# Designing a minibinder for a Burkholderiaceae cupin protein

The target was an (S)-ureidoglycine aminohydrolase cupin domain-containing protein from Burkholderiaceae.

Target sequence: MNAFSTTPTISSERAPADIEHMIAGWETWHCDSSTFQHRYVPGATFYVVKGRARLSFAHGVQLDIEGGDFVSIGEGAEALWDIFAPIETRYTYHDGA

Starting binder sequence: MSMAEIIRRFKRLQRRLFRYMARQLKRAGYNRKVKSYVAMTIATFLQLYRQAKEAPSEDEAQAIVRKARRVERRAKRRLRRIVRRILQ

Structure prediction before any mutation:
């Protein structure tokens, strides 16, 4: 893991079919349609169970997420969340390096 | 090697690593440190998979598979250490 980074990792990918046994024991979060800003301290990784949202970050970086997506956001990222359909995720916080 | 064969090799590597990580999660009682490392490793592998699929040549896709193998070896080593400390 790089001990020196100026840009947080931000990624979204389609989850594989076997993701469910990887996310056993992860926390559940759900949220109705809304808009809010959130700063990631620490970072987090989450699987989107259902819903639809757009996350906007610095420098024009934007993620459109929906059910089936696996999202990882590094510490220090600040996201504007626009939730278009009520979202449910399974998440875990990153532990410090 | 064809692009299709390269992608099949990647998927085999991914399945192997994901099954190993699932076993370590269970052994460690879904400990926070193991969950965190597994989560970050999954994210890395999914990005590498997309990069391999989108590679402009078989040579570049093969380089990504080699990188994925290095990531797999590192992940297995680190998870062994993390889990050992938890079960101590």
């Amino acid at each position: 893991m790089n001990a020196f980074s100026t840009t947080p990792t931000i990624s979204s990918e389609r989850a594989p079919a076997d993701i469910e046994h990887m996310i056993a024991g992860w926390e559940t979060w759900h949220c109705d349609s809304s808009t809010f800003q959130h700063r990631y301290v620490p970072g987090a990784t989450f699987y989107v169970v259902k819903g639809r949202a757009r996350l906007s970050f610095a420098h024009g970086v934007q993620l459109d997420i929906e059910g089936g997506d696996f999202v990882s956001i590094g510490e220090g990222a600040e996201a504007l969340w626009d939730i278009f359909a009520p979202i449910e995720t399974r998440y875990t916080y990153h532990d410090g390096a | 090697m064809s692009m299709a064969e390269i992608i099949r090799r990647f998927k085999r590597l991914q399945r192997r690593l994901f099954r190993y990580m699932a076993r370590q999660l269970k052994r460690a009682g879904y400990n926070r440190k193991v969950k965190s490392y597994v989560a970050m490793t999954i994210a890395t592998f999914l990005q590498l998979y997309r990069q391999a699929k989108e590679a402009p040549s078989e040579d570049e896709a093969q380089a990504i598979v080699r990188k994925a193998r290095r990531v797999e070896r590192r992940a297995k080593r680190r998870l062994r250490r993390i889990v050992r400390r938890i079960l101590q």

Every structure and binding effect described here was inferred by computation, not observed in an experiment.

1. The first variant changed the binder's Phe45 to Met, at a helix 2 position with no lasting target contact. With Met introduced, predicted affinity held steady, and the starting design remained the incumbent. Met made no lasting contact either, which probably explained the tie.

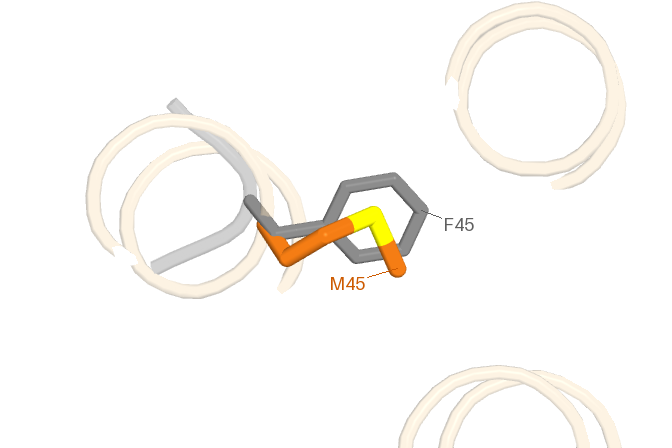
Phe45 to Met, with the old side chain gray and the new one orange; target residues, blue in close-ups, are too distant to appear here. The close-ups each come from a single predicted structure, whose polar contacts are dashed; the description keeps to bonds found in a majority of the models.

2. Four changes came together in helix 2: Ser36 to Asn, Ala39 to Met, Ile42 to Leu and Ala43 to Leu. Ser36 had touched target His94 and Asp95, Ala39 target Trp26 and Thr45, and Ile42 target Ile19, Met22 and Phe70, while Ala43 only grazed the surface. Following these changes, the binder was expected to bind far less tightly. It could not be placed reliably on the target, perhaps because this face had little room for added bulk.

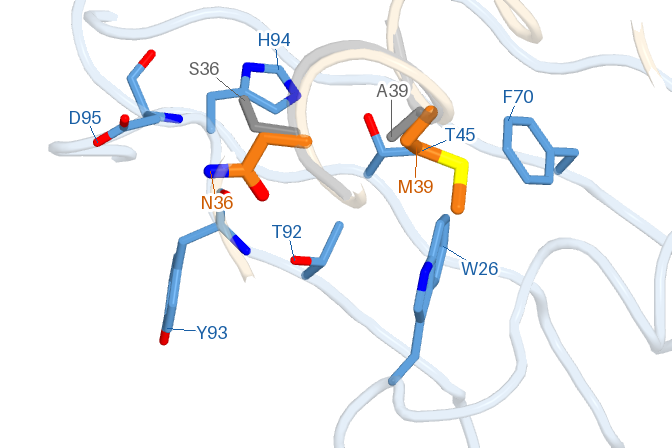
Ser36 to Asn and Ala39 to Met, overlaid on the earlier pose beside target Trp26, Thr45, His94 and Asp95.

3. This variant combined Phe18 to His, Ala22 to Gln, Lys35 to Glu and Ala39 to Glu. In helix 1, Phe18 had rested on target Pro16 and Met22, and Ala22 had brushed target His21 and Met22. Lys35 and Ala39 had both met target Trp26. When binding was modelled, the set hurt it badly. No convincing arrangement emerged, possibly because polar groups suited these largely nonpolar contacts poorly.

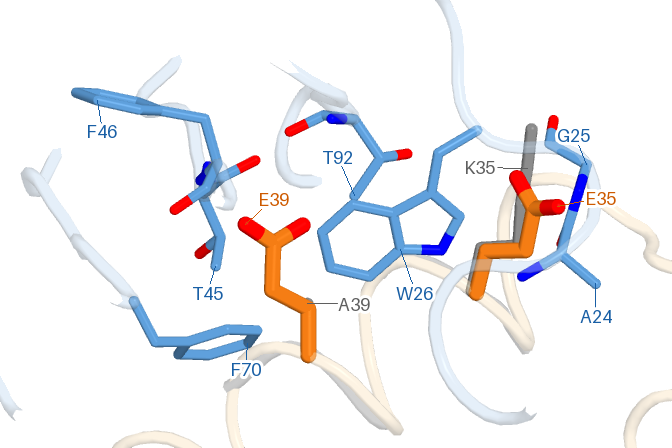
Ala39 to Glu and Lys35 to Glu, overlaid on the earlier pose beside target Gly25, Trp26 and Thr45.

4. Next came Gln14 to Glu, Leu25 to Val, Arg32 to Glu and Ser36 to Asn. Gln14 had grazed target Pro16, and Leu25 had leaned on target Met22. Arg32 had skimmed target Asp95, whose backbone Ser36 hydrogen-bonded. With all four introduced, computed affinity fell sharply. The binder's placement became uncertain, and repulsion between its Glu32 and target Asp95 was one possible cause.

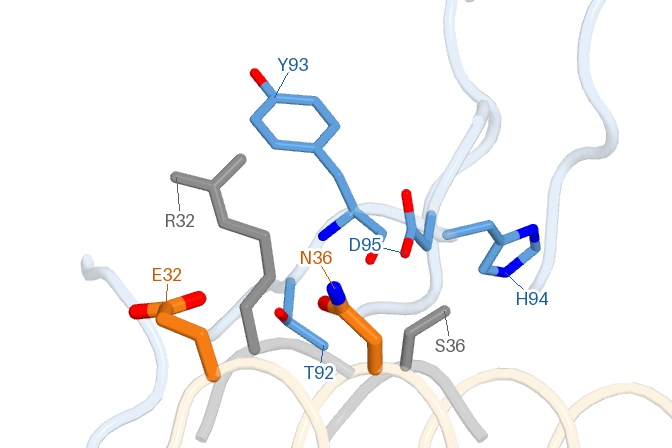
Ser36 to Asn and Arg32 to Glu, with target Thr92 through Asp95.

5. Ala39 to Arg was tried alone, replacing the methyl group tucked against target Trp26 and Thr45. Following this change, the binder was predicted to hold the target much more weakly. No dependable complex formed in the model, suggesting that a long, charged side chain did not fit here.

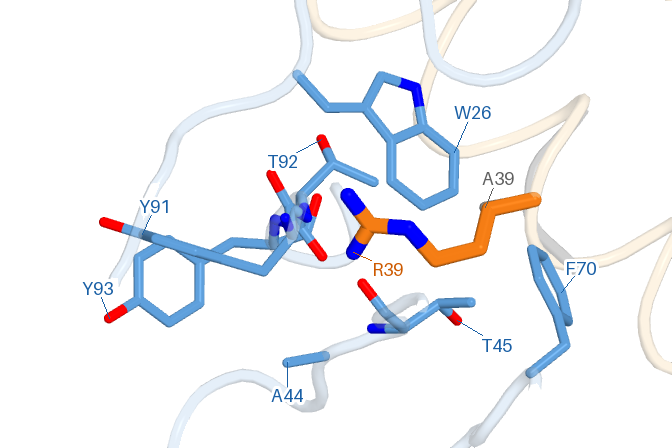
Ala39 to Arg, overlaid on the earlier pose beside target Trp26, Thr45 and Phe70.

6. Arg78 to Val altered a helix 3 residue with no persistent target contact. In the calculation, it neither helped nor hurt binding, and it was not kept. Val also appeared to lie outside the interface.

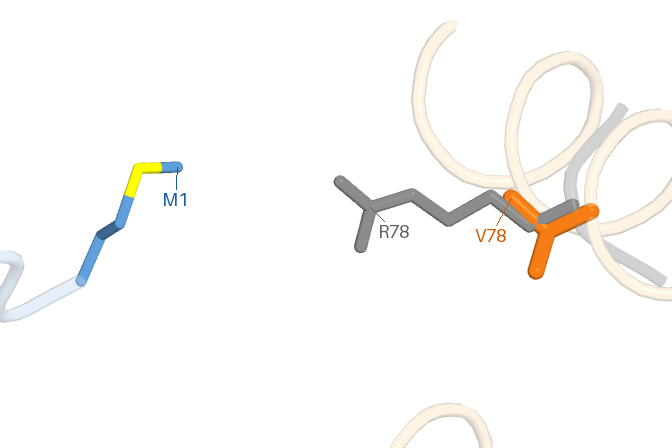
Arg78 to Val, with target Met1.

7. Lys35 to Asn was paired with Ala39 to Gly. Both old residues had touched target Trp26, and Lys35 had hydrogen-bonded to the backbone of target Gly25. With the pair introduced, predicted affinity rose, and this variant became the incumbent. Asn35 hydrogen-bonded to target Trp26 and touched target Thr92, while Gly39 made only glancing contact. Binder Tyr30 and Ser36 gained hydrogen bonds to the backbones of target His21 and Tyr93, respectively. Losing the methyl may have let helix 2 settle closer, though neither change was tested alone.

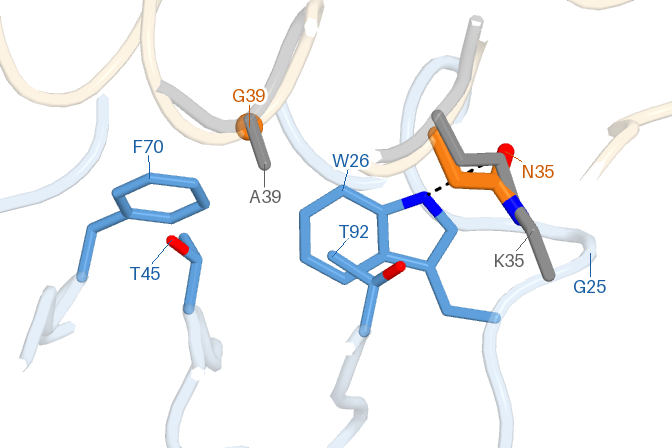
Lys35 to Asn and Ala39 to Gly, with target Gly25, Trp26, Thr45 and Thr92.

8. Leu25 to Tyr and Gln47 to Asn replaced residues lying against target Met22 and Ser11, respectively. Following these changes, binding was expected to be far weaker. Tyr25 reached target Ile23 and the Gly25 backbone, but binder Met21 and Tyr30 lost contacts, and Asn47 let go of target Ser11. The larger ring may have crowded its neighbors.

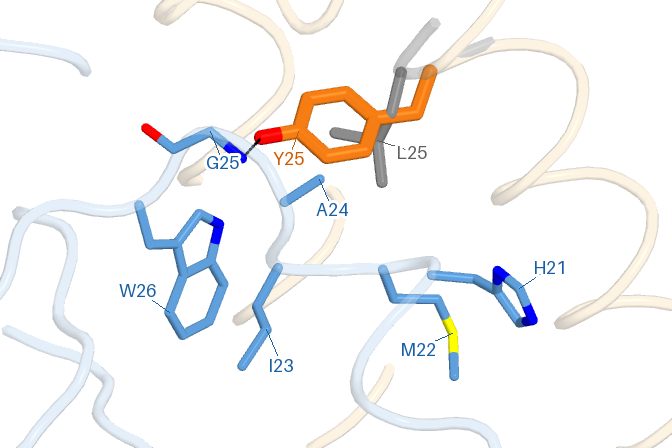
Leu25 to Tyr, with target His21 through Trp26.

9. Tyr30 to Phe removed a hydroxyl in the loop between helices 1 and 2. Tyr30 had covered target Ala24 and Gly25 and hydrogen-bonded to the backbone of target His21. Modelling showed the change helping binding, and it joined the incumbent. Phe30 kept the packing without the hydrogen bond, so contacts alone did not explain the gain. Perhaps that bond had not repaid the cost of pulling the hydroxyl out of water.

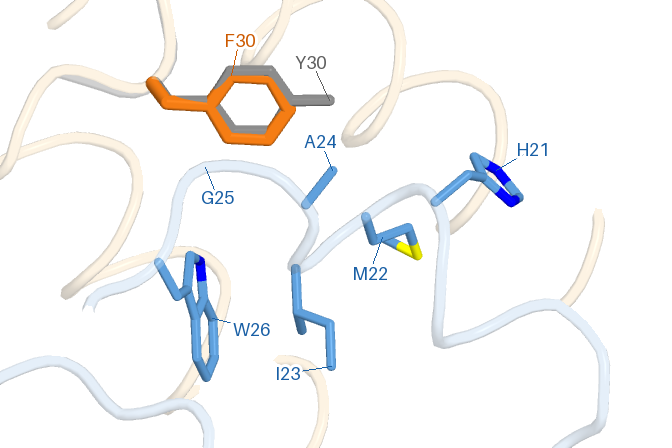
Tyr30 to Phe, with target His21, Ala24 and Gly25.

10. Ile42 to Tyr and Thr44 to Trp put two aromatics on helix 2. Ile42 had nestled among target Ile19, Met22 and Phe70, whereas Thr44 had no regular partner. With both introduced, computed affinity dropped steeply. The binder found no reliable position, plausibly because Tyr42 overfilled a hydrophobic site, although Trp44 could have contributed.

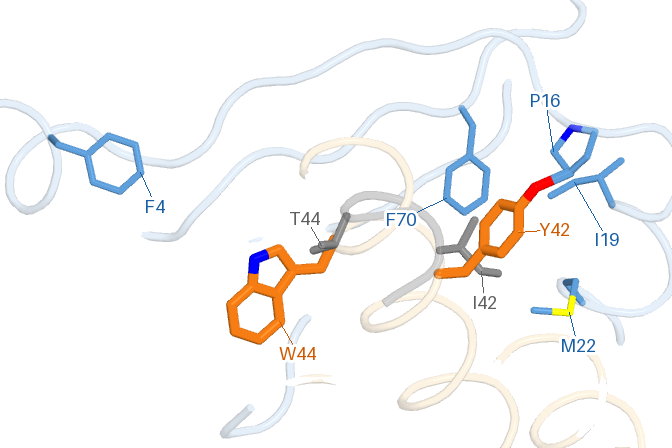
Ile42 to Tyr and Thr44 to Trp, with target Ile19, Met22 and Phe70.

11. This variant carried Lys11 to Glu, Gln14 to Arg, Leu25 to Ala and Gln47 to Arg. Lys11 had no lasting contact, Gln14 had grazed target Pro16, and Leu25 and Gln47 had touched target Met22 and Ser11, respectively. Following these changes, the binder was predicted to bind more tightly, and all four were carried forward. Arg14 lay against target Pro16 and formed a salt bridge with target Asp18, while Arg47 hydrogen-bonded to target Ser11. Glu11 and Ala25 had no steady partners, but binder Val38 now met target Met22. The arginines' reach may have helped, though no change was isolated.

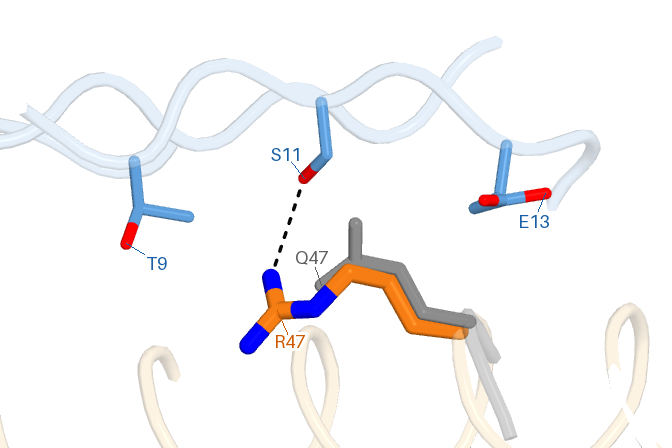
Gln47 to Arg, with target Thr9, Ser11 and Glu13.

12. Phe18 to Tyr came with Arg74 to Glu. Phe18 had sat by target Pro16 and Met22, while Arg74, in helix 3, had no stable contact. When binding was computed, the pair hurt it severely. Tyr18 touched only target Met22, and binder Arg14 and Val38 lost packing. The contacts did not reveal which change was responsible.

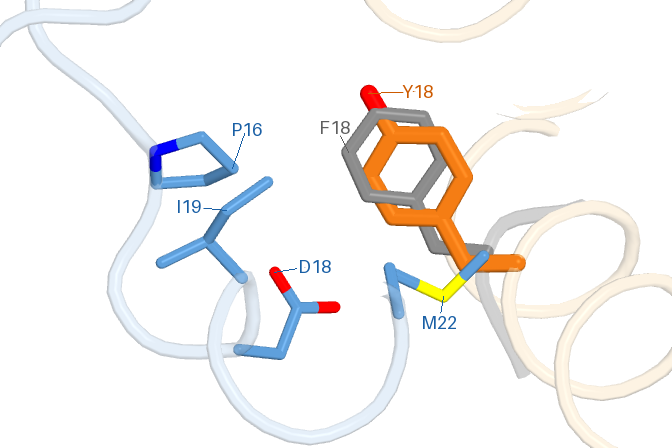
Phe18 to Tyr, with target Pro16, Asp18, Ile19 and Met22.

13. Phe18 to Tyr appeared again, now with Met40 to Arg in helix 2, where Met had rested on target His94. With these introduced, predicted affinity rose, giving a new incumbent. Tyr18 spanned target Pro16, Ile19 and Met22, and Arg40 added a hydrogen bond to the backbone of target His94. The backbone of binder Gly39 bonded to target Thr45, although binder Arg14 lost its salt bridge. Arg40 may have anchored the target's tail, and Tyr18's fit seemed to depend on the accompanying change.

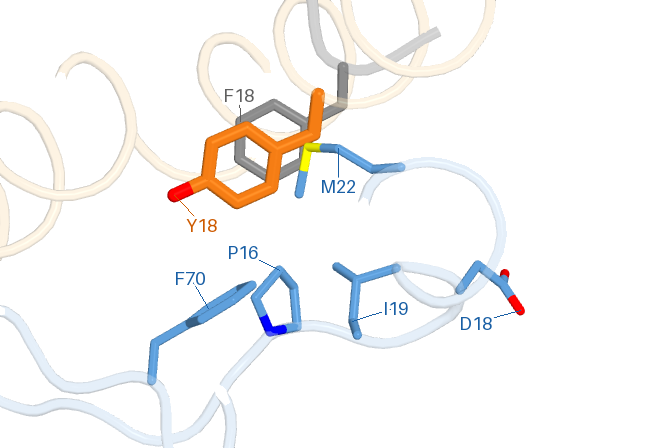
Phe18 to Tyr, with target Pro16, Ile19, Met22 and Phe70.

14. Tyr18 to Leu and Arg40 to Asn shortened the residues contacting target Pro16, Ile19, Met22 and His94. Following these changes, the binder was expected to bind much less tightly. It shifted on the target, Leu18 missed target Ile19, Asn40 only brushed target Thr45 and His94, and binder Arg32 released target Ala97. The shorter side chains may have lacked the necessary reach.

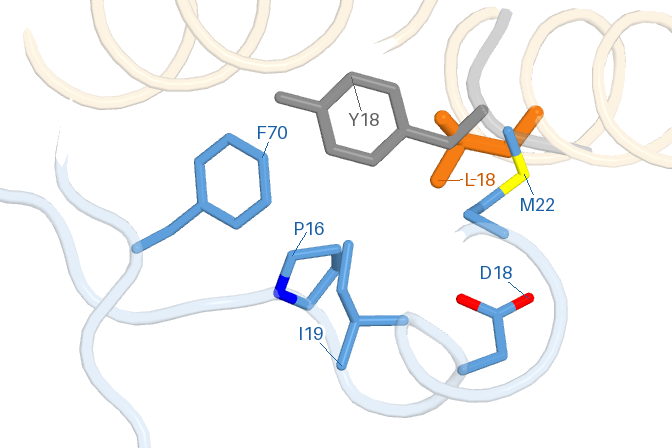
Tyr18 to Leu, with target Pro16, Ile19 and Met22.

15. Val38 to Ile enlarged a helix 2 residue lying against target Met22. In the model, this neither helped nor hurt binding, so Val stayed. Ile38 kept the same partner, suggesting room for an extra carbon, though binder Arg32 lost its packing against target Ala97.

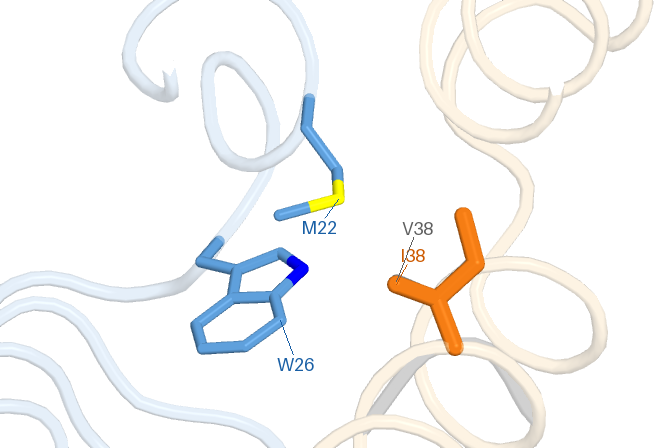
Val38 to Ile, with target Met22 and Trp26.

16. Arg14 to Gln, Phe30 to Tyr and Gly39 to Ala restored starting residues, alongside Asn31 to Asp at a loop position without steady contacts. Arg14 had touched target Pro16, Phe30 target Ala24 and Gly25, and Gly39 target Thr45. With all four introduced, predicted affinity fell heavily. The binder moved, Gln14 lost contact, and Ala39 pressed against target Trp26 and Thr45 without the backbone hydrogen bond. Its methyl may have propped the helix away, though the other changes could have mattered too.

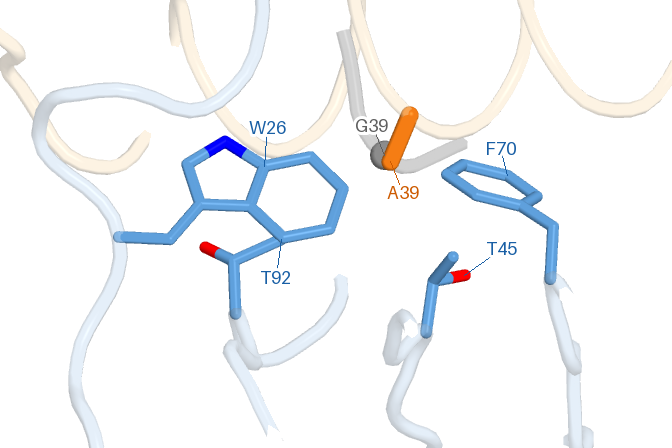
Gly39 to Ala, with target Trp26, Thr45, Phe70 and Thr92.

17. Tyr18 to Phe, Met21 to Leu, Ala22 to Tyr and Phe30 to His came together. The first three residues had all touched target Met22, and Phe30 had covered target Ala24 and Gly25. Following these changes, the binder was predicted to bind less tightly. His30 gained a hydrogen bond to the backbone of target Ala24, and binder Arg14 regained its salt bridge. However, the binder shifted, Phe18 kept only target Met22, and binder Ser36 and Gly39 each lost a hydrogen bond. Those losses probably outweighed the gains.

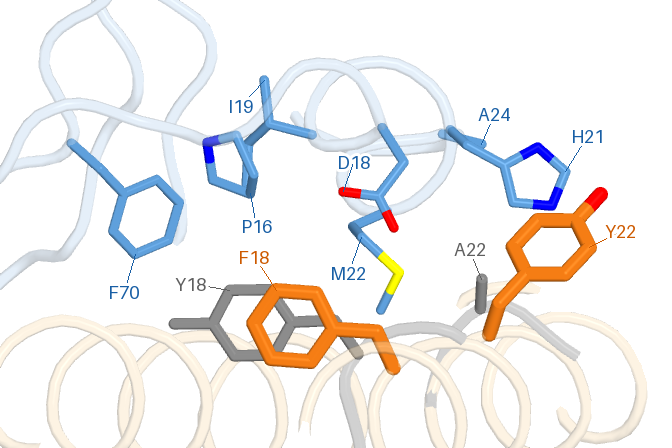
Tyr18 to Phe and Ala22 to Tyr, with target Pro16, Ile19, His21 and Met22.

The best design overall was variant 13, predicted to bind far better than the start. It carried Lys11 to Glu, Gln14 to Arg, Phe18 to Tyr, Leu25 to Ala, Tyr30 to Phe, Lys35 to Asn, Ala39 to Gly, Met40 to Arg and Gln47 to Arg.

Final binder sequence: MSMAEIIRRFERLRRRLYRYMARQAKRAGFNRKVNSYVGRTIATFLRLYRQAKEAPSEDEAQAIVRKARRVERRAKRRLRRIVRRILQ

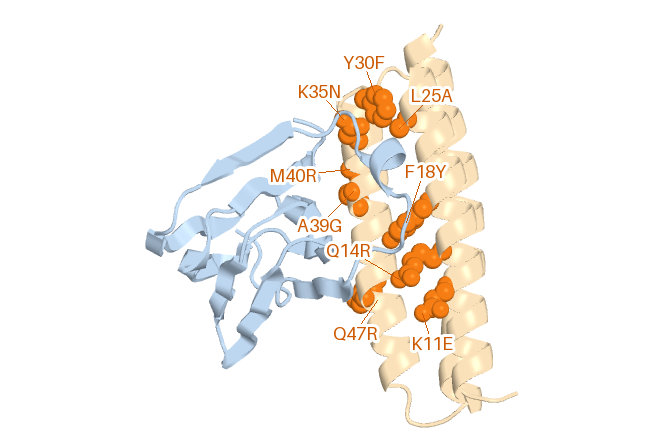
The final complex, with the target pale blue, the binder pale orange and side chains that differ from the start as orange spheres.

For this target, the predictions favored nonpolar packing around a closely seated helix 2. Binder Tyr18, Met21, Ala22, Val38 and Ile42 surrounded target Met22, while binder Ile42 and Leu46 covered target Phe70. The favored designs had an aromatic ring at binder position 18, a medium aliphatic residue at 42, and Gly at 39 paired with Asn at 35 beside target Trp26. Phe at 30 was the only gain traced to a single change.

Around that core, the predictions favored polar contacts. Binder Arg32, Ser36 and Arg40 hydrogen-bonded to the target's tail, and binder Arg50 and Lys53 formed salt bridges with target Glu13, although those two were never varied. The clearest thing to avoid was a large side chain at binder position 39. Tyr at 25 or 42, Asn at 36, and Glu at 32 or 35 also looked unfavorable, but were tried only alongside other changes.